# Designing a minibinder against Cmr5

The target is Cmr5, a CRISPR type III-B protein from Kyrpidia: MQTRQQQWARDVYEKIDRVEKRSREEQKDYGRICVSFPALLHASGLCQAVAFCQAKGSAPGREHFIQFLNDLADTVGVDHSWTVAREADLVQYMRLTQRVMQAATWYKRYAEAILKVQPGED

The starting design is an 87-residue minibinder: MKEFKTANLPPELFEIVKEKVKEEMKKLKEKNPDLSKSQLGLFSFTDKDGKEYYVTFVVKDGEVVLVAVETEDEILELTEEELKELN

Backbone model:
Amino acid sequence: MQTRQQQWARDVYEKIDRVEKRSREEQKDYGRICVSFPALLHASGLCQAVAFCQAKGSAPGREHFIQFLNDLADTVGVDHSWTVAREADLVQYMRLTQRVMQAATWYKRYAEAILKVQPGED
Amino acid sequence: MKEFKTANLPPELFEIVKEKVKEEMKKLKEKNPDLSKSQLGLFSFTDKDGKEYYVTFVVKDGEVVLVAVETEDEILELTEEELKELN
Repeated sequence: MQTRQQQWARDVYEKIDRVEKRSREEQKDYGRICVSFPALLHASGLCQAVAFCQAKGSAPGREHFIQFLNDLADTVGVDHSWTVAREADLVQYMRLTQRVMQAATWYKRYAEAILKVQPGED
Repeated sequence: MKEFKTANLPPELFEIVKEKVKEEMKKLKEKNPDLSKSQLGLFSFTDKDGKEYYVTFVVKDGEVVLVAVETEDEILELTEEELKELN
């Protein structure tokens, strides 16, 4: 593995590959989060984007929000609690946000290409 | 914050990418004859000037559905027509 992008391309692929083996409904549920999360991150910042997914995932039948957050945390190398997003100083927070955006872009690319989920229509 | 620049893939490099993706697809098919699931391919190549390119592609149902080409500091995009031409 030569670059951070290639490492993440493989890691995210493995997670999306597991989702591809699930039902179409599960694939669409997870994929919709993947496709929408970069825009949410841009609009709201890291803390609010994570909190949104945590709040949504606390409801029954919405566990895929938490699953996405756990997968994303594993990709960027943070704890599943995402406490680092709340406790980081400004410089660390900005760097983490950049890493998360880069990783989330791979999730979106694969959700569109592999899970065949498109932005906007749902 | 560092950000990759985006640019279009030069046509001469697209021909290299096309040839190498076809080679790698043959290897993937030999290793895994069940093509109902996606397959990941990673490779690199070097141009005449010694610049290194990293390629990530995905095959699903026997078709190339994603190609990402990157350098140290650039993302090189394929057009929709170029992606279709790989199939």

The site is mostly helical. The binder lays its strands across a patch that includes the target's Tyr13, Trp106, Tyr110 and Ile114, with polar and charged residues such as Gln6, Arg10, Glu20 and Arg109 nearby. All structures and outcomes here are computed, so treat them as likely but experimentally untested. Each trial modifies the best design so far, called the working design, and is compared with it.

Trial 1. Tyrosine in place of Gln39, on the binder's second strand, is predicted to be deleterious. The glutamine only grazes the target's Tyr13, and with tyrosine there is no reliable pose to inspect. So light a contact does not explain the loss, and the starting design stays.

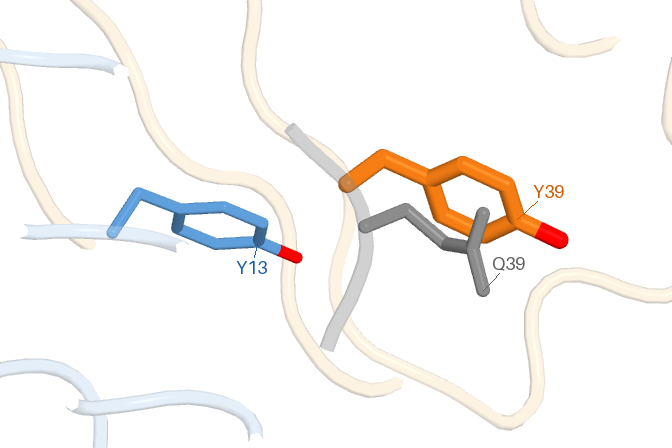
Tyrosine in place of Gln39 near the target's Tyr13, with the old side chain in gray, the new one in orange and the target in blue. Throughout, dashed lines are the polar contacts of just the one model drawn; the discussion ignores those that don't recur across predictions.

Trial 2. Arginine in place of Glu70, on the fourth strand, is predicted to be neutral. The glutamate brushes the target's Gln5, Trp106 and Arg109, while the arginine hydrogen-bonds to Thr3 and rests against Thr3 and Gln5. The binder's Phe4 also picks up the target's Thr105, Trp106 and Arg109. The added contacts bring no net benefit, and Glu70 is kept.

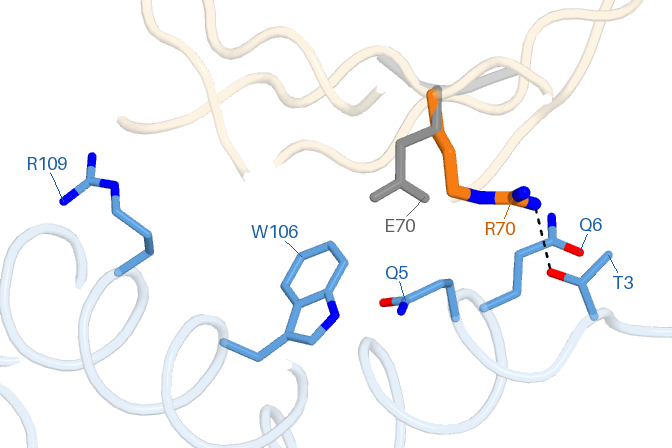
Arginine in place of Glu70, with the target's Thr3, Gln5, Gln6, Trp106 and Arg109.

Trial 3. With aspartate in place of Thr56, on the third strand, the design is a better predicted binder. Threonine lies against the target's Trp106. Aspartate keeps that contact and adds a salt bridge to Arg109 and a hydrogen bond to Tyr110, suggesting that a small hydrogen-bond acceptor suits this spot. The binder's Met1 also reaches the target's Gln102, and Phe4 meets Thr105 and Trp106. This becomes the working design.

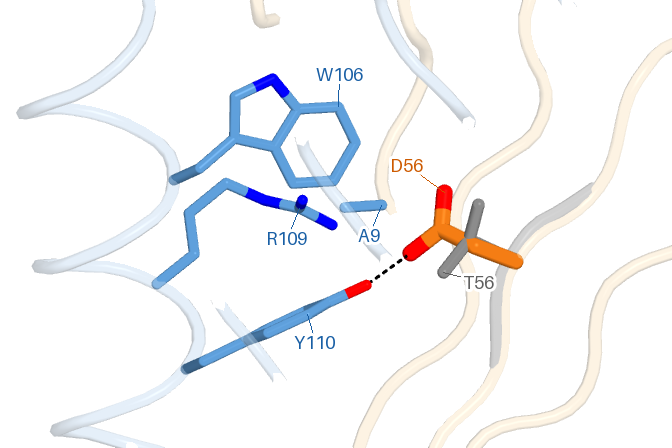
Aspartate in place of Thr56, with the target's Ala9, Trp106, Arg109 and Tyr110.

Trial 4. Asparagine in place of Val55, next door on the third strand, makes a far poorer predicted binder. Valine hardly meets the target's Gln6, yet the variant has no dependable pose. The cause may lie within the binder, since branched, nonpolar valine favors strands much more than asparagine does. Val55 stays.

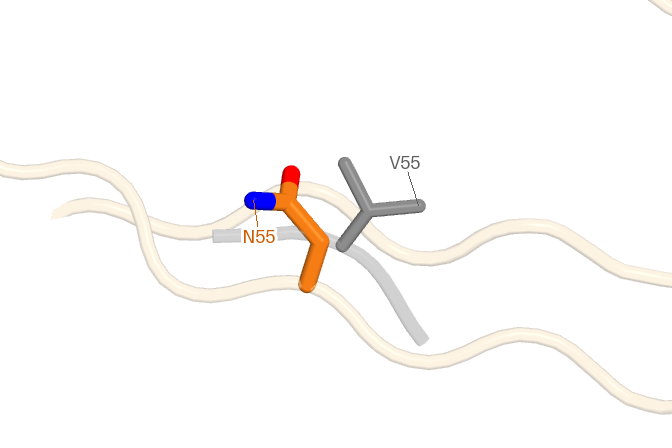
Asparagine in place of Val55, with no target residue close enough to be drawn.

Trial 5. Isoleucine in place of Val58, together with glutamine in place of Val65, is predicted to be beneficial. On the third strand, isoleucine keeps valine's contacts with the target's Tyr110 and Ile114 and extends to Tyr13 and Ala113. On the fourth, glutamine still touches Ala113 and adds a hydrogen bond to Lys116. Fuller nonpolar packing and a polar partner at the rim are both plausible gains, but their shares cannot be separated. Both join the working design.

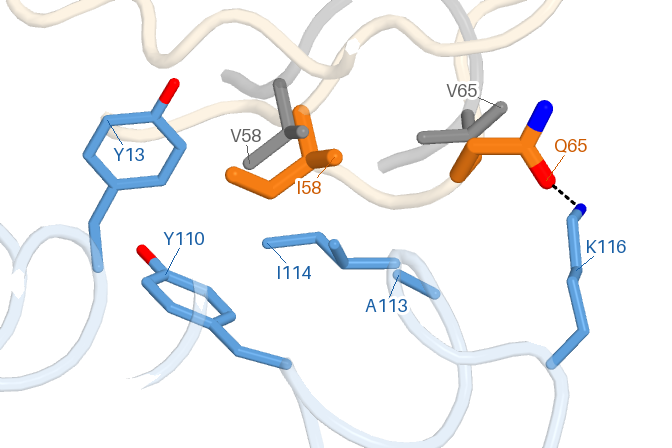
Isoleucine in place of Val58 and glutamine in place of Val65, with the target's Tyr13, Tyr110, Ala113, Ile114 and Lys116.

Trial 6. Lysine in place of Glu77, on the fifth strand, leaves predicted binding about the same. The salt bridge to the target's Arg109 disappears, although lysine still lies along that arginine. Elsewhere, the binder's Phe4 gains the target's Gln102 and Ile58 loses Tyr13. The salt bridge appears to be worth little, as is common for exposed ion pairs. The working design keeps Glu77.

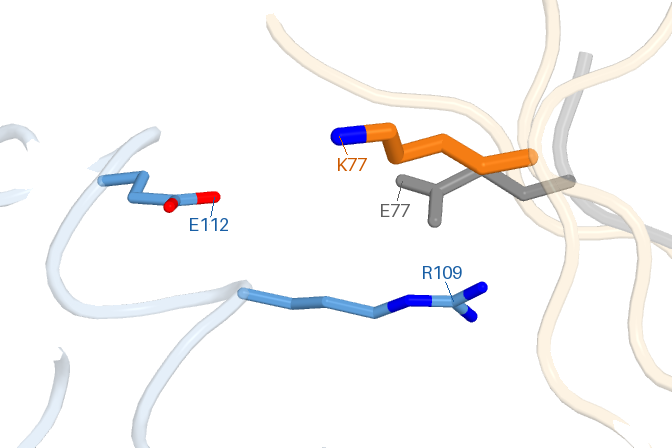
Lysine in place of Glu77, with the target's Arg109 and Glu112.

Trial 7. Methionine in place of Phe4 and leucine in place of Ile75 together give a much poorer predicted binder. On the first strand, phenylalanine sits against the target's Thr105, Trp106 and Arg109, whereas methionine finds no lasting contact. On the fifth, leucine trades isoleucine's Gln5 and Trp106 contacts for Arg109. The binder's Met1, Ile58 and Gln65 lose contacts too. Uncovering Trp106 is a plausible cause, though either substitution could be responsible. Neither is kept.

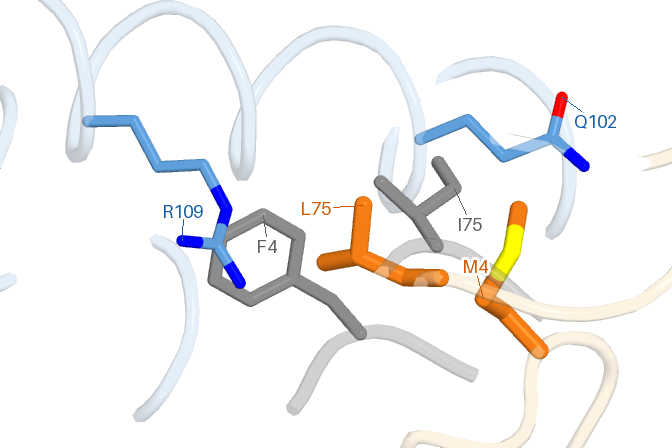
Methionine in place of Phe4 and leucine in place of Ile75, with the old binder laid onto the new pose beside the target's Gln102 and Arg109.

Trial 8. Glycine in place of Leu42, on the second strand, is predicted to be deleterious. Leucine leans on the target's Arg10, and glycine has no side chain to replace it. The binder's Ala68 gains the target's Trp106, but Phe4, Leu40 and Asp56 lose Arg109, Tyr110 and Ala9, respectively. Glycine probably leaves a gap and may loosen the strand, and it is not carried forward.

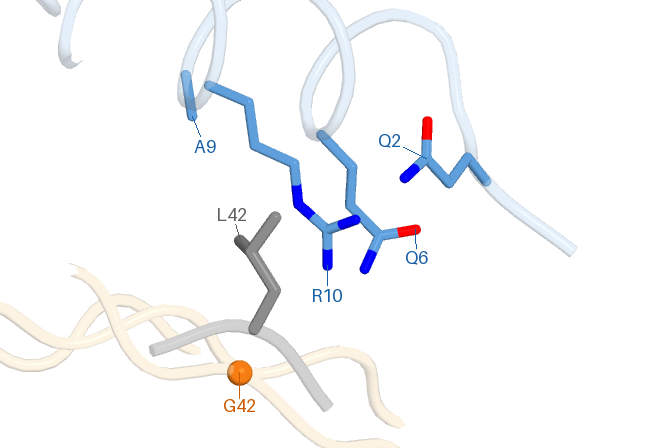
Glycine in place of Leu42, with the target's Gln2, Gln6, Ala9 and Arg10.

Trial 9. Glutamine in place of Leu42 yields a far better predicted binder. It exchanges leucine's Arg10 contact for hydrogen bonds to the target's Gln2 and the backbone of Gln6. The binder's Val55 backbone now bonds to Gln6 too, Asp56 settles against it, and Ala68 meets Trp106. Meanwhile, Asp56 loses its bond to Tyr110, Phe4 leaves Arg109 and Ile58 leaves Tyr13. Position 42 seems to reward a side chain that can hydrogen-bond to this polar end of the target, which neither leucine nor glycine offers. Gln42 enters the working design.

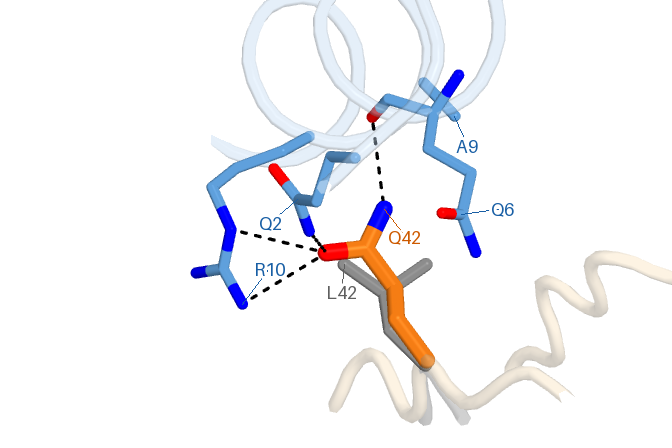
Glutamine in place of Leu42, with the target's Gln2, Gln6, Ala9 and Arg10.

Trial 10. Valine in place of Ala68, paired with proline in place of Glu70, is predicted to be strongly deleterious. Valine touches the target's Trp106, as alanine does. Proline lies against Gln5, Gln6 and Trp106 but lacks the hydrogen bond that Glu70 now makes to Thr3. The binder's Ile58 regains Tyr13, while Met1 and Lys2 lose Gln102 and Phe4 loses Trp106. Proline may distort the fourth strand, or valine may crowd the tryptophan. Both are dropped.

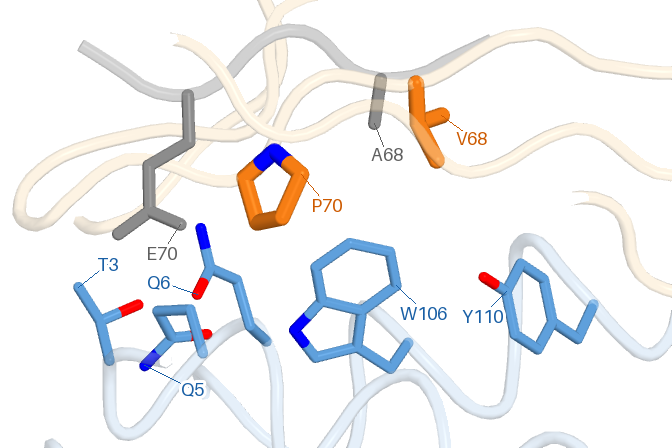
Valine in place of Ala68 and proline in place of Glu70, with the target's Thr3, Gln5, Gln6, Trp106 and Tyr110.

Trial 11. With aspartate in place of Gln39, the design is a much poorer predicted binder. Both residues only skim the target's Tyr13, but the pose shifts and the binder's Lys60 loses its hydrogen bond to the backbone of Ile114. Since tyrosine also fares badly here, Gln39 may help shape the binder in a way its target contacts do not reveal. It stays.

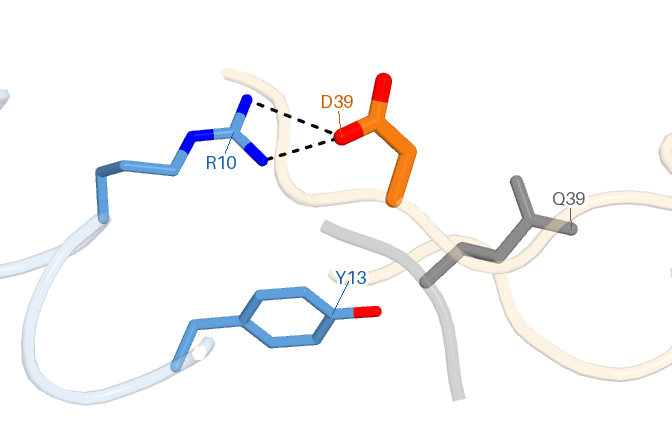
Aspartate in place of Gln39, with the target's Arg10 and Tyr13.

Trial 12. Arginine in place of Lys37 and asparagine in place of Asp56 are, as a pair, predicted to be neutral. In its loop, the lysine scarcely reaches the target's Glu20 and Lys21. Arginine forms a salt bridge with Asp17 but presses against the like-charged Lys21. Asparagine keeps the Ala9 and Trp106 contacts and loses Gln6, as does the backbone of the binder's Phe43. Asp56 is no longer paired with Arg109 by this stage, so its charge may be dispensable, unless the substitutions offset each other. The working design is unchanged.

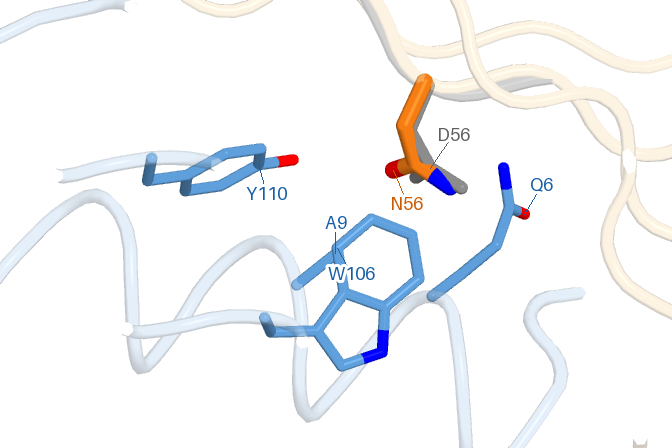
Asparagine in place of Asp56, with the target's Gln6, Ala9, Trp106 and Tyr110.

Trial 13. Serine in place of Met1, at the tip of the binder chain, is neither a better nor a poorer predicted binder. Methionine rests on the target's Gln98 and Gln102, which the shorter serine hardly reaches. That packing apparently adds little, perhaps because chain ends tend to be mobile. Met1 remains.

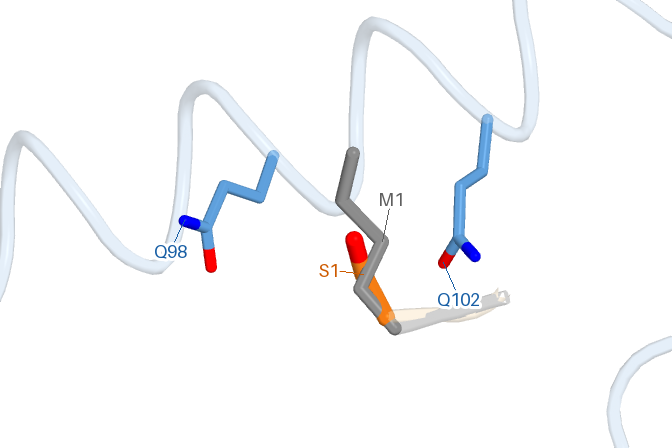
Serine in place of the binder's Met1, with the target's Gln98 and Gln102.

Trial 14. Leucine in place of Phe4, with asparagine in place of Glu77, is predicted to be highly deleterious. Neither new residue holds onto the target, so phenylalanine's packing on Gln102, Thr105 and Trp106 goes, along with glutamate's salt bridge to Arg109. The binder's Met1, Lys2 and Lys60 also lose contacts. The earlier tolerance of lysine at 77 points toward the lost aromatic ring, although Phe4 is never changed alone. Both substitutions are discarded.

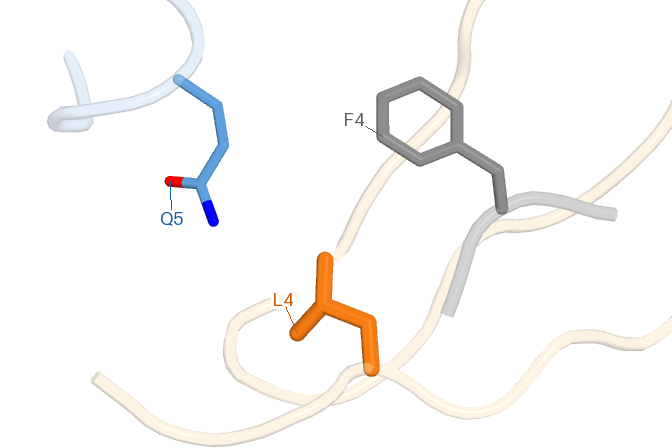
Leucine in place of Phe4, with the old binder laid onto the new pose beside the target's Gln5.

Trial 15. Tyrosine in place of Ser38, in the loop before the second strand, makes a poorer predicted binder. Serine hydrogen-bonds to the target's Glu20, and its backbone bonds to Tyr13 and Glu20. Tyrosine keeps the Tyr13 bond and the packing on Ile114, but only leans on Glu20 and bonds instead to the Ile114 backbone. The binder's Lys60 loses its Glu20 salt bridge and both of its contacts with Ile114. The large ring seems to displace a useful neighbor, and Ser38 is retained.

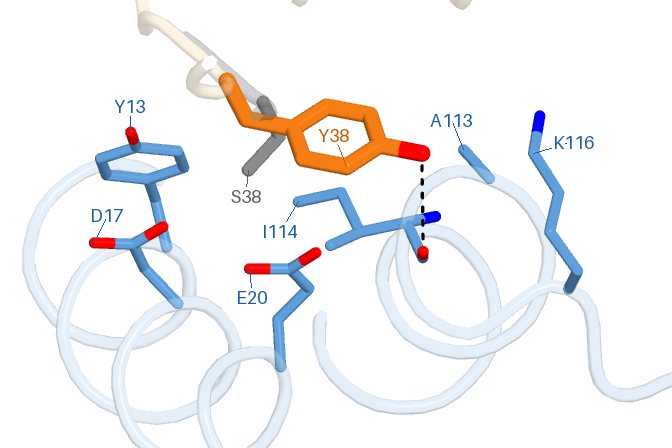
Tyrosine in place of Ser38, with the target's Tyr13, Asp17, Glu20, Ala113, Ile114 and Lys116.

Trial 16. Proline in place of Glu77 is predicted to be severely deleterious. The glutamate pairs with the target's Arg109, while the variant has no trustworthy pose. Since lysine gives up that salt bridge harmlessly, the likelier problem is the backbone: proline lacks an amide hydrogen and fits poorly in strands. Glu77 stays.

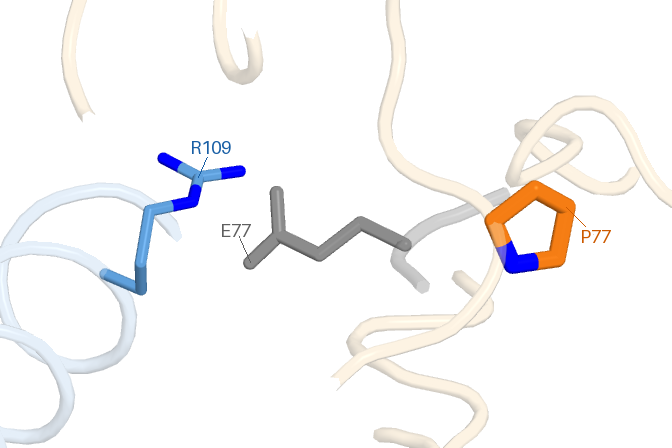
Proline in place of Glu77 near the target's Arg109, with the variant laid onto the earlier design's pose.

Trial 17. Lysine in place of Gln42 and valine in place of Ile58 produce a far poorer predicted binder. Glutamine bonds to the target's Gln2 and Gln6, and isoleucine covers Tyr110 and Ile114, but the variant cannot be placed with confidence. Earlier designs accommodate Val58, so suspicion falls on lysine, which cannot accept hydrogen bonds and brings positive charge near the target's Arg10. The pairing leaves this unproven, and neither is kept.

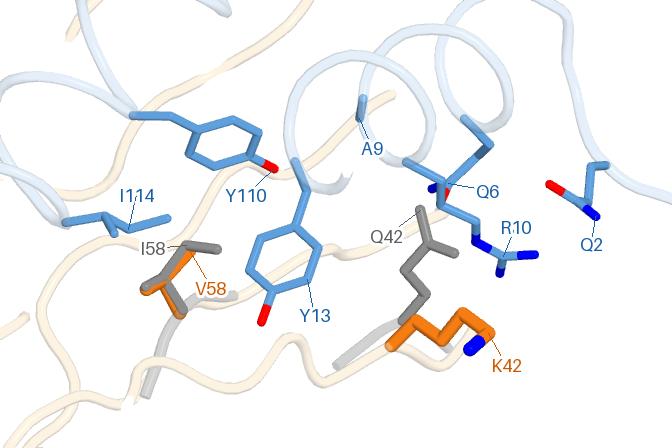
Lysine in place of Gln42 and valine in place of Ile58, with the target's Gln2, Gln6, Ala9, Arg10, Tyr13, Tyr110 and Ile114.

The best design overall comes from trial 9 and carries Gln42, Asp56, Ile58 and Gln65. It is a far better predicted binder than the start, with a confidently modelled interface.

Its sequence is: MKEFKTANLPPELFEIVKEKVKEEMKKLKEKNPDLSKSQLGQFSFTDKDGKEYYVDFIVKDGEVQLVAVETEDEILELTEEELKELN

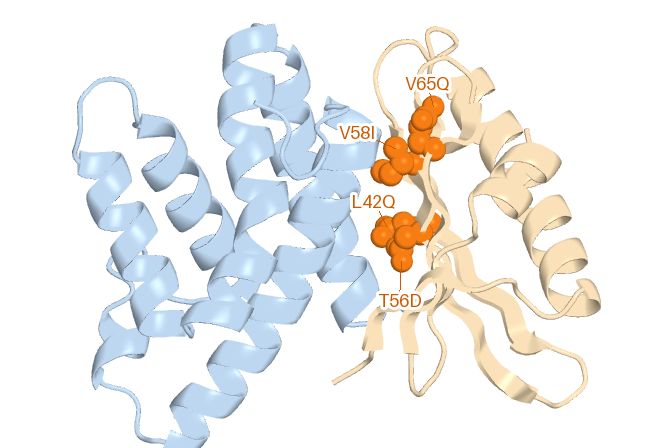
The final complex, with the target in pale blue, the binder in pale orange and the side chains that differ from the start as orange spheres.

For this target, the predictions favor nonpolar packing bordered by well-placed hydrogen bonds. The clearest preference is glutamine at binder position 42, bonding to the target's Gln2 and Gln6. Position 56 favors a small polar residue beside Trp106, with aspartate beating threonine and the need for its charge uncertain. The binder's Phe4, Ala68 and Ile75 also surround Trp106, and paired substitutions suggest keeping the ring at 4. Isoleucine at 58, over the target's Tyr110 and Ile114, and glutamine at 65, reaching Lys116, are favored together. A small serine at 38 leaves room for the binder's Lys60 to engage the target's Glu20 and Ile114.

Binder positions 1, 70 and 77 tolerate serine, arginine and lysine, respectively, with no predicted gain. The predictions argue against proline in the strands, glycine and probably lysine at 42, bulk at 38, and casual changes to Gln39 or Val55, which appear to matter more than their slight contacts suggest.